Interviewer: The target is a dirigent protein from fabids: MANISLSFSFILLIAALPWTRTLHAKKTNVQFYFHDTVTGKTPSAIKVAEAPTSAKSSTLFGVLFIIDDPLTEKPDPKSKEVGRAQGLYASAAQQEVGLLMTLTYQFTAGEFNGSSIVIVGKNSVFHKVRELPVVGGTGAFRFARGYALARTYWFNAAGDAIVGYNVTVLH

The starting design is a 67-residue minibinder: ENKQMLKAMLKQFEYMEENYDLSDEERKSLDKLMDLMKKSLKNPSPKDSKELQELFFEFMQMYFNSN

Backbone model:
Amino acid sequence: MANISLSFSFILLIAALPWTRTLHAKKTNVQFYFHDTVTGKTPSAIKVAEAPTSAKSSTLFGVLFIIDDPLTEKPDPKSKEVGRAQGLYASAAQQEVGLLMTLTYQFTAGEFNGSSIVIVGKNSVFHKVRELPVVGGTGAFRFARGYALARTYWFNAAGDAIVGYNVTVLH
Amino acid sequence: ENKQMLKAMLKQFEYMEENYDLSDEERKSLDKLMDLMKKSLKNPSPKDSKELQELFFEFMQMYFNSN
Repeated sequence: MANISLSFSFILLIAALPWTRTLHAKKTNVQFYFHDTVTGKTPSAIKVAEAPTSAKSSTLFGVLFIIDDPLTEKPDPKSKEVGRAQGLYASAAQQEVGLLMTLTYQFTAGEFNGSSIVIVGKNSVFHKVRELPVVGGTGAFRFARGYALARTYWFNAAGDAIVGYNVTVLH
Repeated sequence: ENKQMLKAMLKQFEYMEENYDLSDEERKSLDKLMDLMKKSLKNPSPKDSKELQELFFEFMQMYFNSN
């Protein structure tokens, strides 16, 4: 009687252990400024393709860029660089400027140096707040899922932009 | 290629005026910006570039920081 009851309680405790570990997934918030520069002698974003009709499109539909953009601690471009956003974006909407973002955000400073997150999603750039999914990551962010809120800090007529990111991940 | 981007921005701003809920102040600022953009597309001038940047900054501050 006592030995059976003790063994049953022990089995229930062991069976619960994996689930308590998954309930303690770490929630992390990171913030940085993304700098996309299409002008000057050393642009961080380079047009690599367009459709024959892209020049007449009011949304640049069909234009593709490869990017390697600095991420900084503050909006000031001279502030501390904390990472790089690398990959591509394409104008993928016909009624508005909607950029399909396909980017790795590689951290190069701070607590998450050497780790990365991956964002794939549509960025409707003239919305005040854009939500973009975090679809994965590396290092500290292995198995990460989450979201980024993007807000334009500065933008010019040539298409240069500074964008504030507020990223929340479970990892 | 500035011209292509300026056209795209102008069309996006026209879409915003028709489809977004802009305040009277936001609409006035945007109209002023769009008028200069239209002028610059028809009669390109390097002198308009500085004023265009100033109007972009003014609208950007109002629109993106108002909420």

How does it sit?

Designer: Binder helices 1 and 3 face the target. The binder's Q12, F13, M16 and F64 gather around target loop residue F126, while its Y20 hydrogen-bonds to target H127 and its E26 forms a salt bridge with target K128. Binder F56 and M60 rest against target A157 and F155. All structures and binding effects here are computed, not measured.

Interviewer: With that as the template, what does F13->Y/F64->A do?

Designer: It is predicted to destabilize the complex. Both binder rings touch target F126 in the template, and F64 also meets target K128 and T152. The mutant cannot be placed reliably; lost hydrophobic packing is plausible, but either mutation could be responsible.

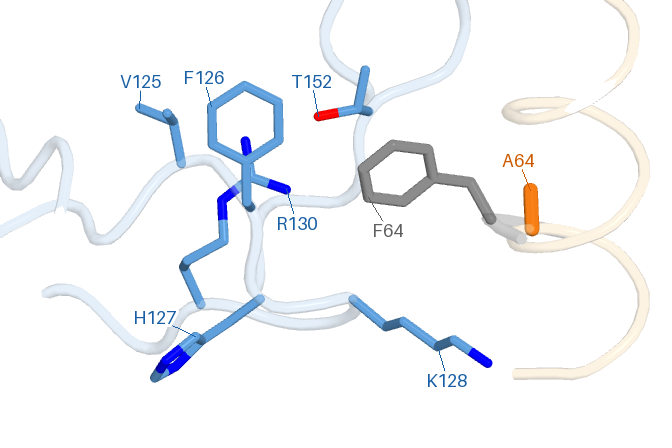
F64->A near target V125, F126, H127, K128, R130 and T152, with the old side chain gray, the new orange and target residues blue. The close-ups each come from a single predicted structure, whose polar contacts are dashed; the description keeps to bonds found in a majority of the models.

Interviewer: And Y20->F, in the binder's loop?

Designer: It is predicted to be tolerated, without gain, so the template stays. Phenylalanine keeps the ring but lacks the hydroxyl for bonding to target H127. That bond may be dispensable, though the mutant's pose is uncertain.

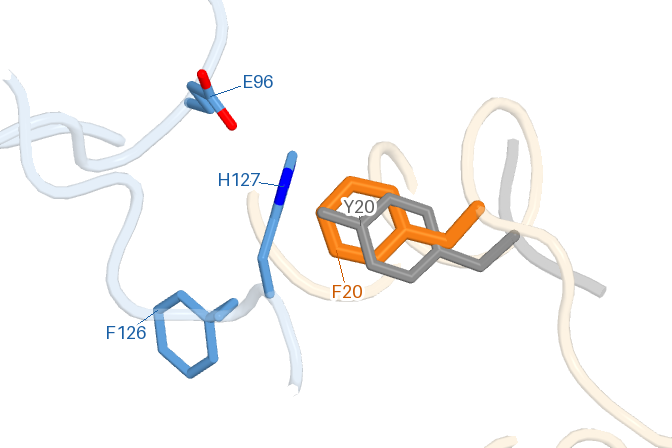
Y20->F beside target E96, F126 and H127.

Interviewer: What about Q4->E in helix 1?

Designer: Predicted affinity is essentially unchanged, and Q4 stays. Glutamine lies against target L60, whereas glutamate only grazes target A55 and K56. Binder M9 and Q12 also lose their respective packing against target F155 and E96.

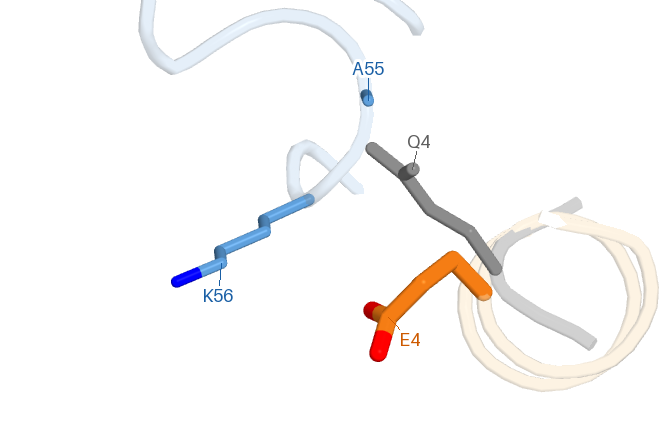
Q4->E with target A55 and K56.

Interviewer: N65->H, at the end of helix 3?

Designer: The modelled interface improves, and this mutant becomes the template. Asparagine has no lasting contact, but histidine lies against target Y153 and hydrogen-bonds to its backbone. A polar ring probably suits this strand by offering both interactions.

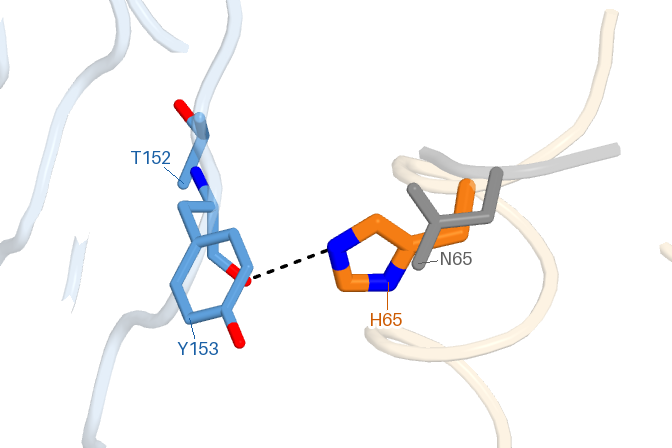
N65->H with target T152 and Y153.

Interviewer: How does Y63->E fare nearby?

Designer: Predicted affinity falls, so Y63 stays. The tyrosine bonds to target F126's backbone and leans on target K128. Glutamate might seem a partner for that lysine, but no dependable pose emerges; it may lack the necessary reach and packing surface.

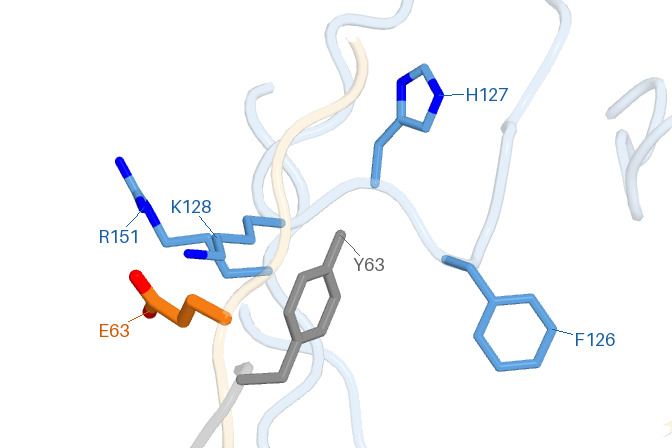
Y63->E near target F126, H127, K128 and R151.

Interviewer: What about A8->I/E26->R/F57->Q/Y63->L?

Designer: The set is computed to be unfavorable and is dropped. In the template, binder A8 touches target S58 and binder F57 brushes target W154. The mutant's placement is unresolved, but reversing the charge facing target K128 and removing binder Y63's hydroxyl could both hurt.

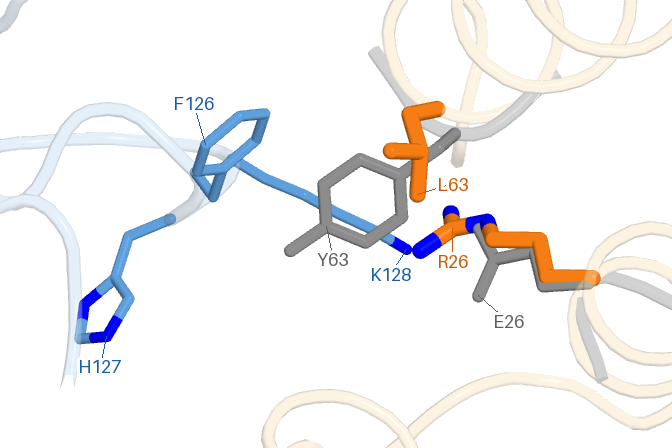
Y63->L and E26->R near target F126, H127 and K128.

Interviewer: And M5->K/E25->K, in helices 1 and 2?

Designer: The pair is predicted to stabilize the complex and joins the template. Neither position holds a steady target contact just before or after the change. The binder becomes more positive, but contacts do not explain the gain.

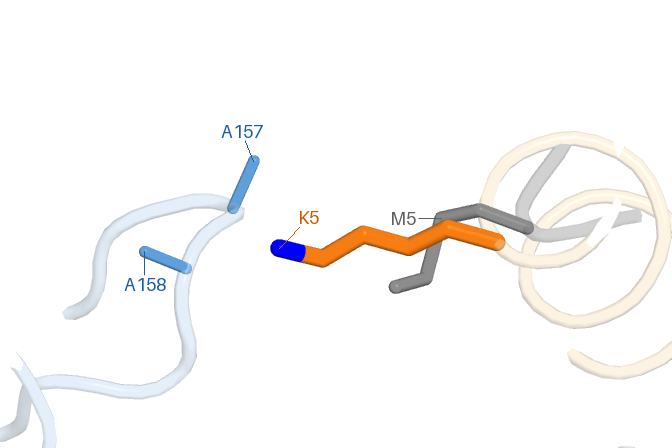
M5->K with target A157 and A158.

Interviewer: What happens with Y20->N/H65->Y?

Designer: The modelled interface deteriorates sharply, and neither is kept. In this template, binder Y20 bonds to target E96 and covers target F126 and H127, while binder H65 engages target Y153. Either set of contacts may be disrupted, though the mutant has no trustworthy pose.

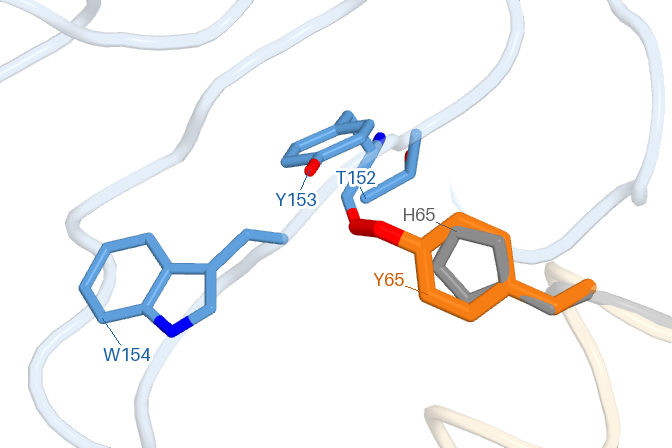
H65->Y beside target T152, Y153 and W154.

Interviewer: Q4->Y/A8->G/N67->D?

Designer: Predicted affinity rises, and all three carry forward. Binder Q4 has no stable contact by now, whereas Y4 rests on target K56, perhaps against its hydrocarbon stretch. Binder G8 only skims target S58, which alanine packs against, and position 67 remains free. No single mutation can take the credit.

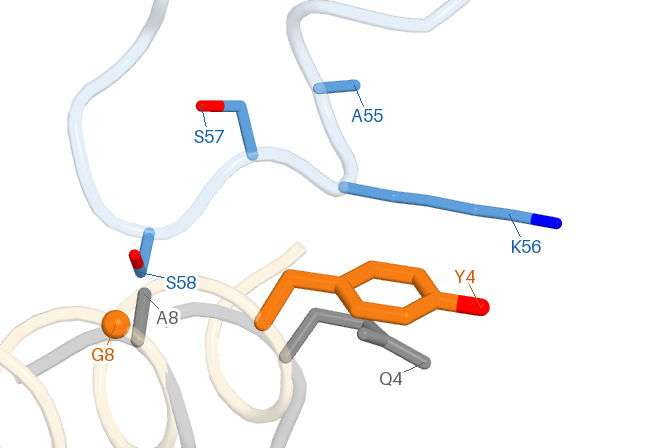
A8->G and Q4->Y with target A55, K56, S57 and S58.

Interviewer: How about F57->D in helix 3?

Designer: It is predicted to be advantageous and enters the template. Neither residue steadily touches the target here, so contacts offer no explanation. Replacing an unused hydrophobic ring with a charge may suit the binder's surface.

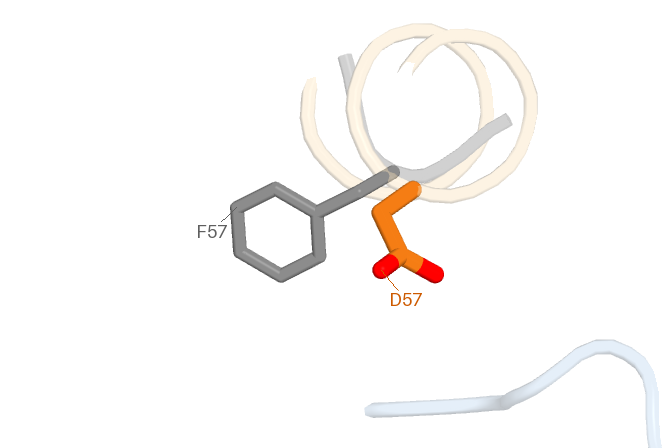
F57->D, with no target residue close enough to draw.

Interviewer: And K11->M/Y20->I/F56->L?

Designer: That is predicted to be severely damaging, so the template stands. Binder position 11 still meets target S58, but I20 loses the tyrosine's contacts, and L56 keeps target F155 and N156 while losing A157. The binder shifts: its K5 and M9 gain contacts, while its Y4, Q12 and M60 lose some. The two rings may help set its position.

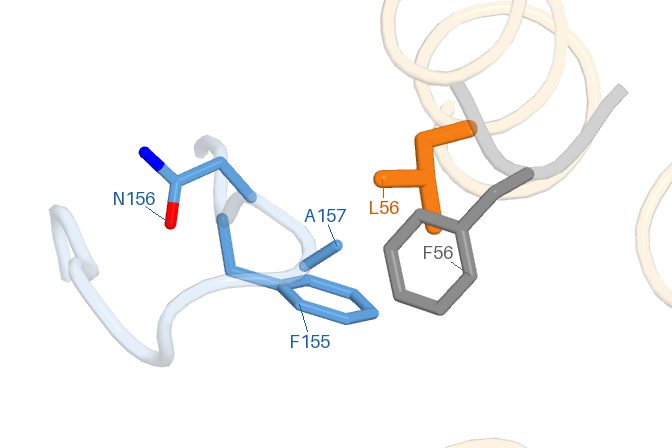
F56->L beside target F155, N156 and A157.

Interviewer: What does K11->T/Y20->R/Y63->N/F64->I do?

Designer: Predicted affinity falls steeply, and the mutant is discarded. It changes the binder residue touching target S58 and removes three rings around target F126. No reliable pose remains, plausibly because that aromatic cluster is dismantled.

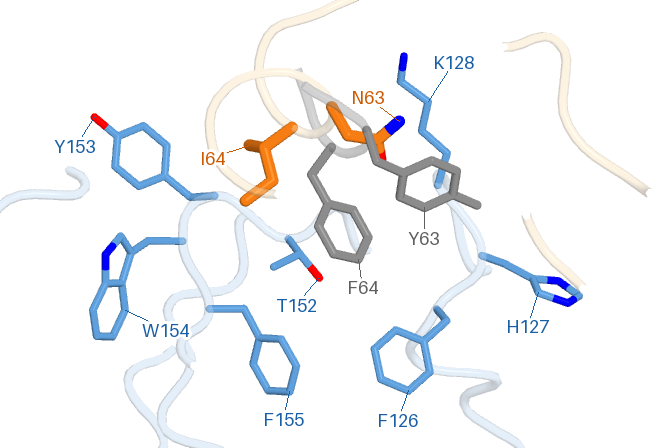
F64->I and Y63->N with target F126, H127, K128, T152, Y153, W154 and F155.

Interviewer: Q12->V/Y20->F/E26->P?

Designer: This is predicted to destabilize the complex greatly and is not adopted. Binder V12 keeps target F126 but loses target E96 and the bond to V97's backbone. Binder F20 still packs, without bonding to target E96. Proline removes the salt bridge to target K128 and may distort helix 2. Since Y20->F alone appears neutral on the starting template, the other two are likelier causes.

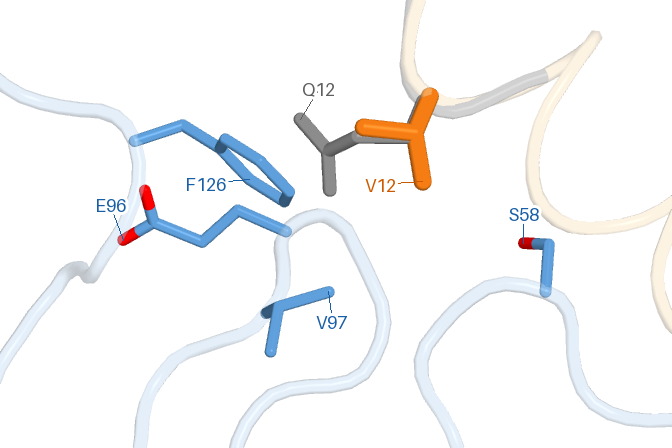
Q12->V with target S58, E96, V97 and F126.

Interviewer: What about Y63->R alone?

Designer: It is computed to be unfavorable, so tyrosine remains. Arginine preserves the bond to target F126's backbone and still touches target K128, but no longer packs against F126. It also puts a positive charge beside that lysine, probably causing repulsion.

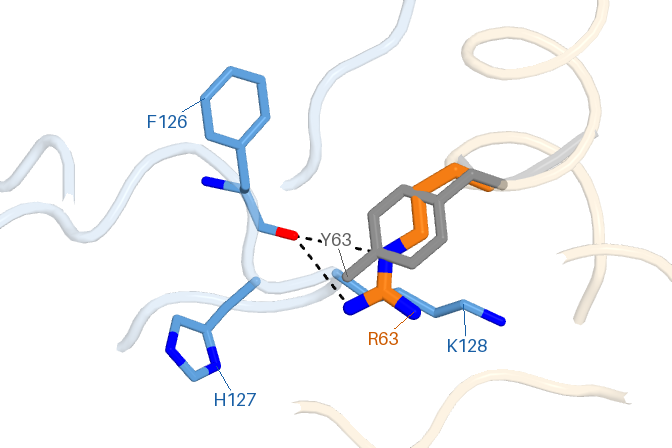
Y63->R beside target F126, H127 and K128.

Interviewer: And K11->R/Y20->R?

Designer: The modelled interface deteriorates badly, leaving the template unchanged. Binder R11 still touches target S58. Binder R20 bonds to target H127 but gives up E96 and F126. Binder Q12 and Y15 lose packing on target E96, and Y15 also leaves target Q95. That points toward position 20 without isolating it.

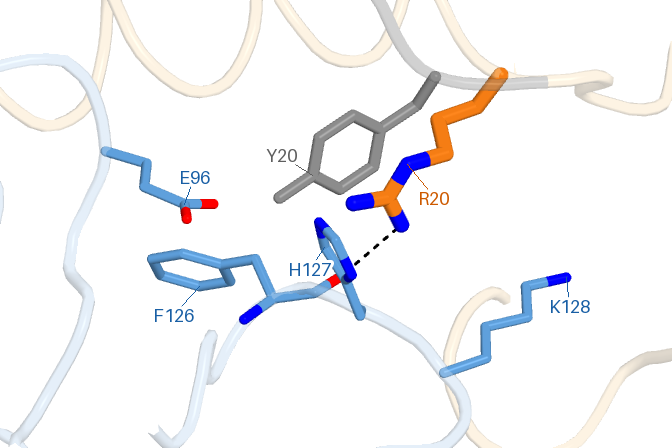
Y20->R with target E96, F126, H127 and K128.

Interviewer: How does K11->E/S40->A/D48->N/Q53->V fare?

Designer: It is computed to be favorable and becomes the template. Binder E11 touches target S58 as lysine does, and the other positions, in helices 2 and 3, have no persistent contact either way. Binder Q12 gains packing and a hydrogen bond with target S58, and binder F64 regains target K128. The benefit may be indirect and cannot be assigned to one mutation.

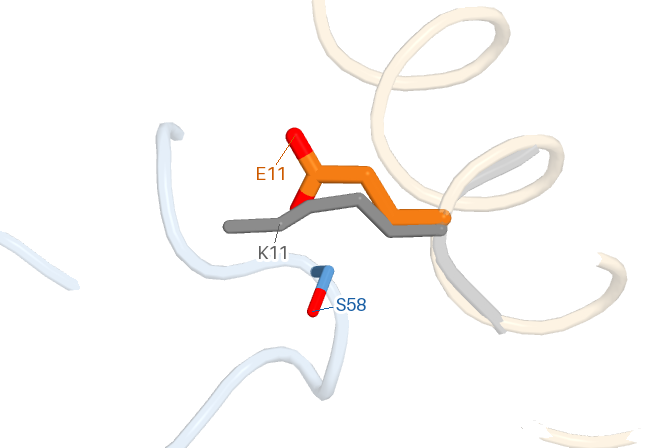
K11->E beside target S58.

Interviewer: Which design is best overall?

Designer: That template, with a modelled interface greatly improved over the start: ENKYKLKGMLEQFEYMEENYDLSDKERKSLDKLMDLMKKALKNPSPKNSKELVELFDEFMQMYFHSD

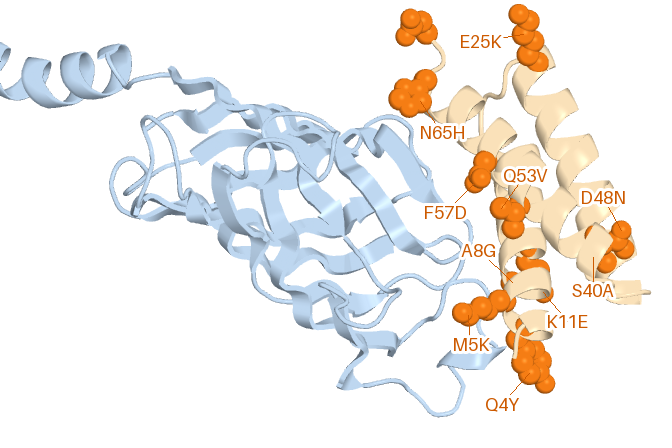
The whole final complex, with the target pale blue, the binder pale orange and side chains that differ from the start as orange spheres.

Interviewer: So what does this target want from a binder?

Designer: The predictions favor hydrophobic side chains around target F126, supplied by binder M9, M16, M60 and F64, with an aromatic ring at position 20 and tyrosine at 63. Binder F56 covers target F155 through A157, while binder Y4 and Y15 extend the packing. Polar partners complete the interface: binder Q12 for target S58 and the Q95 and V97 backbones, acidic binder E26 for target K128, and binder H65 for target Y153's backbone. Away from the contacts, they prefer aspartate to phenylalanine at binder position 57.

They disfavor either charge at binder position 63. With less certainty, because those mutations come in combinations, they also disfavor removing the binder's rings at 20, 56 and 64, shortening its Q12 or giving up its E26 salt bridge.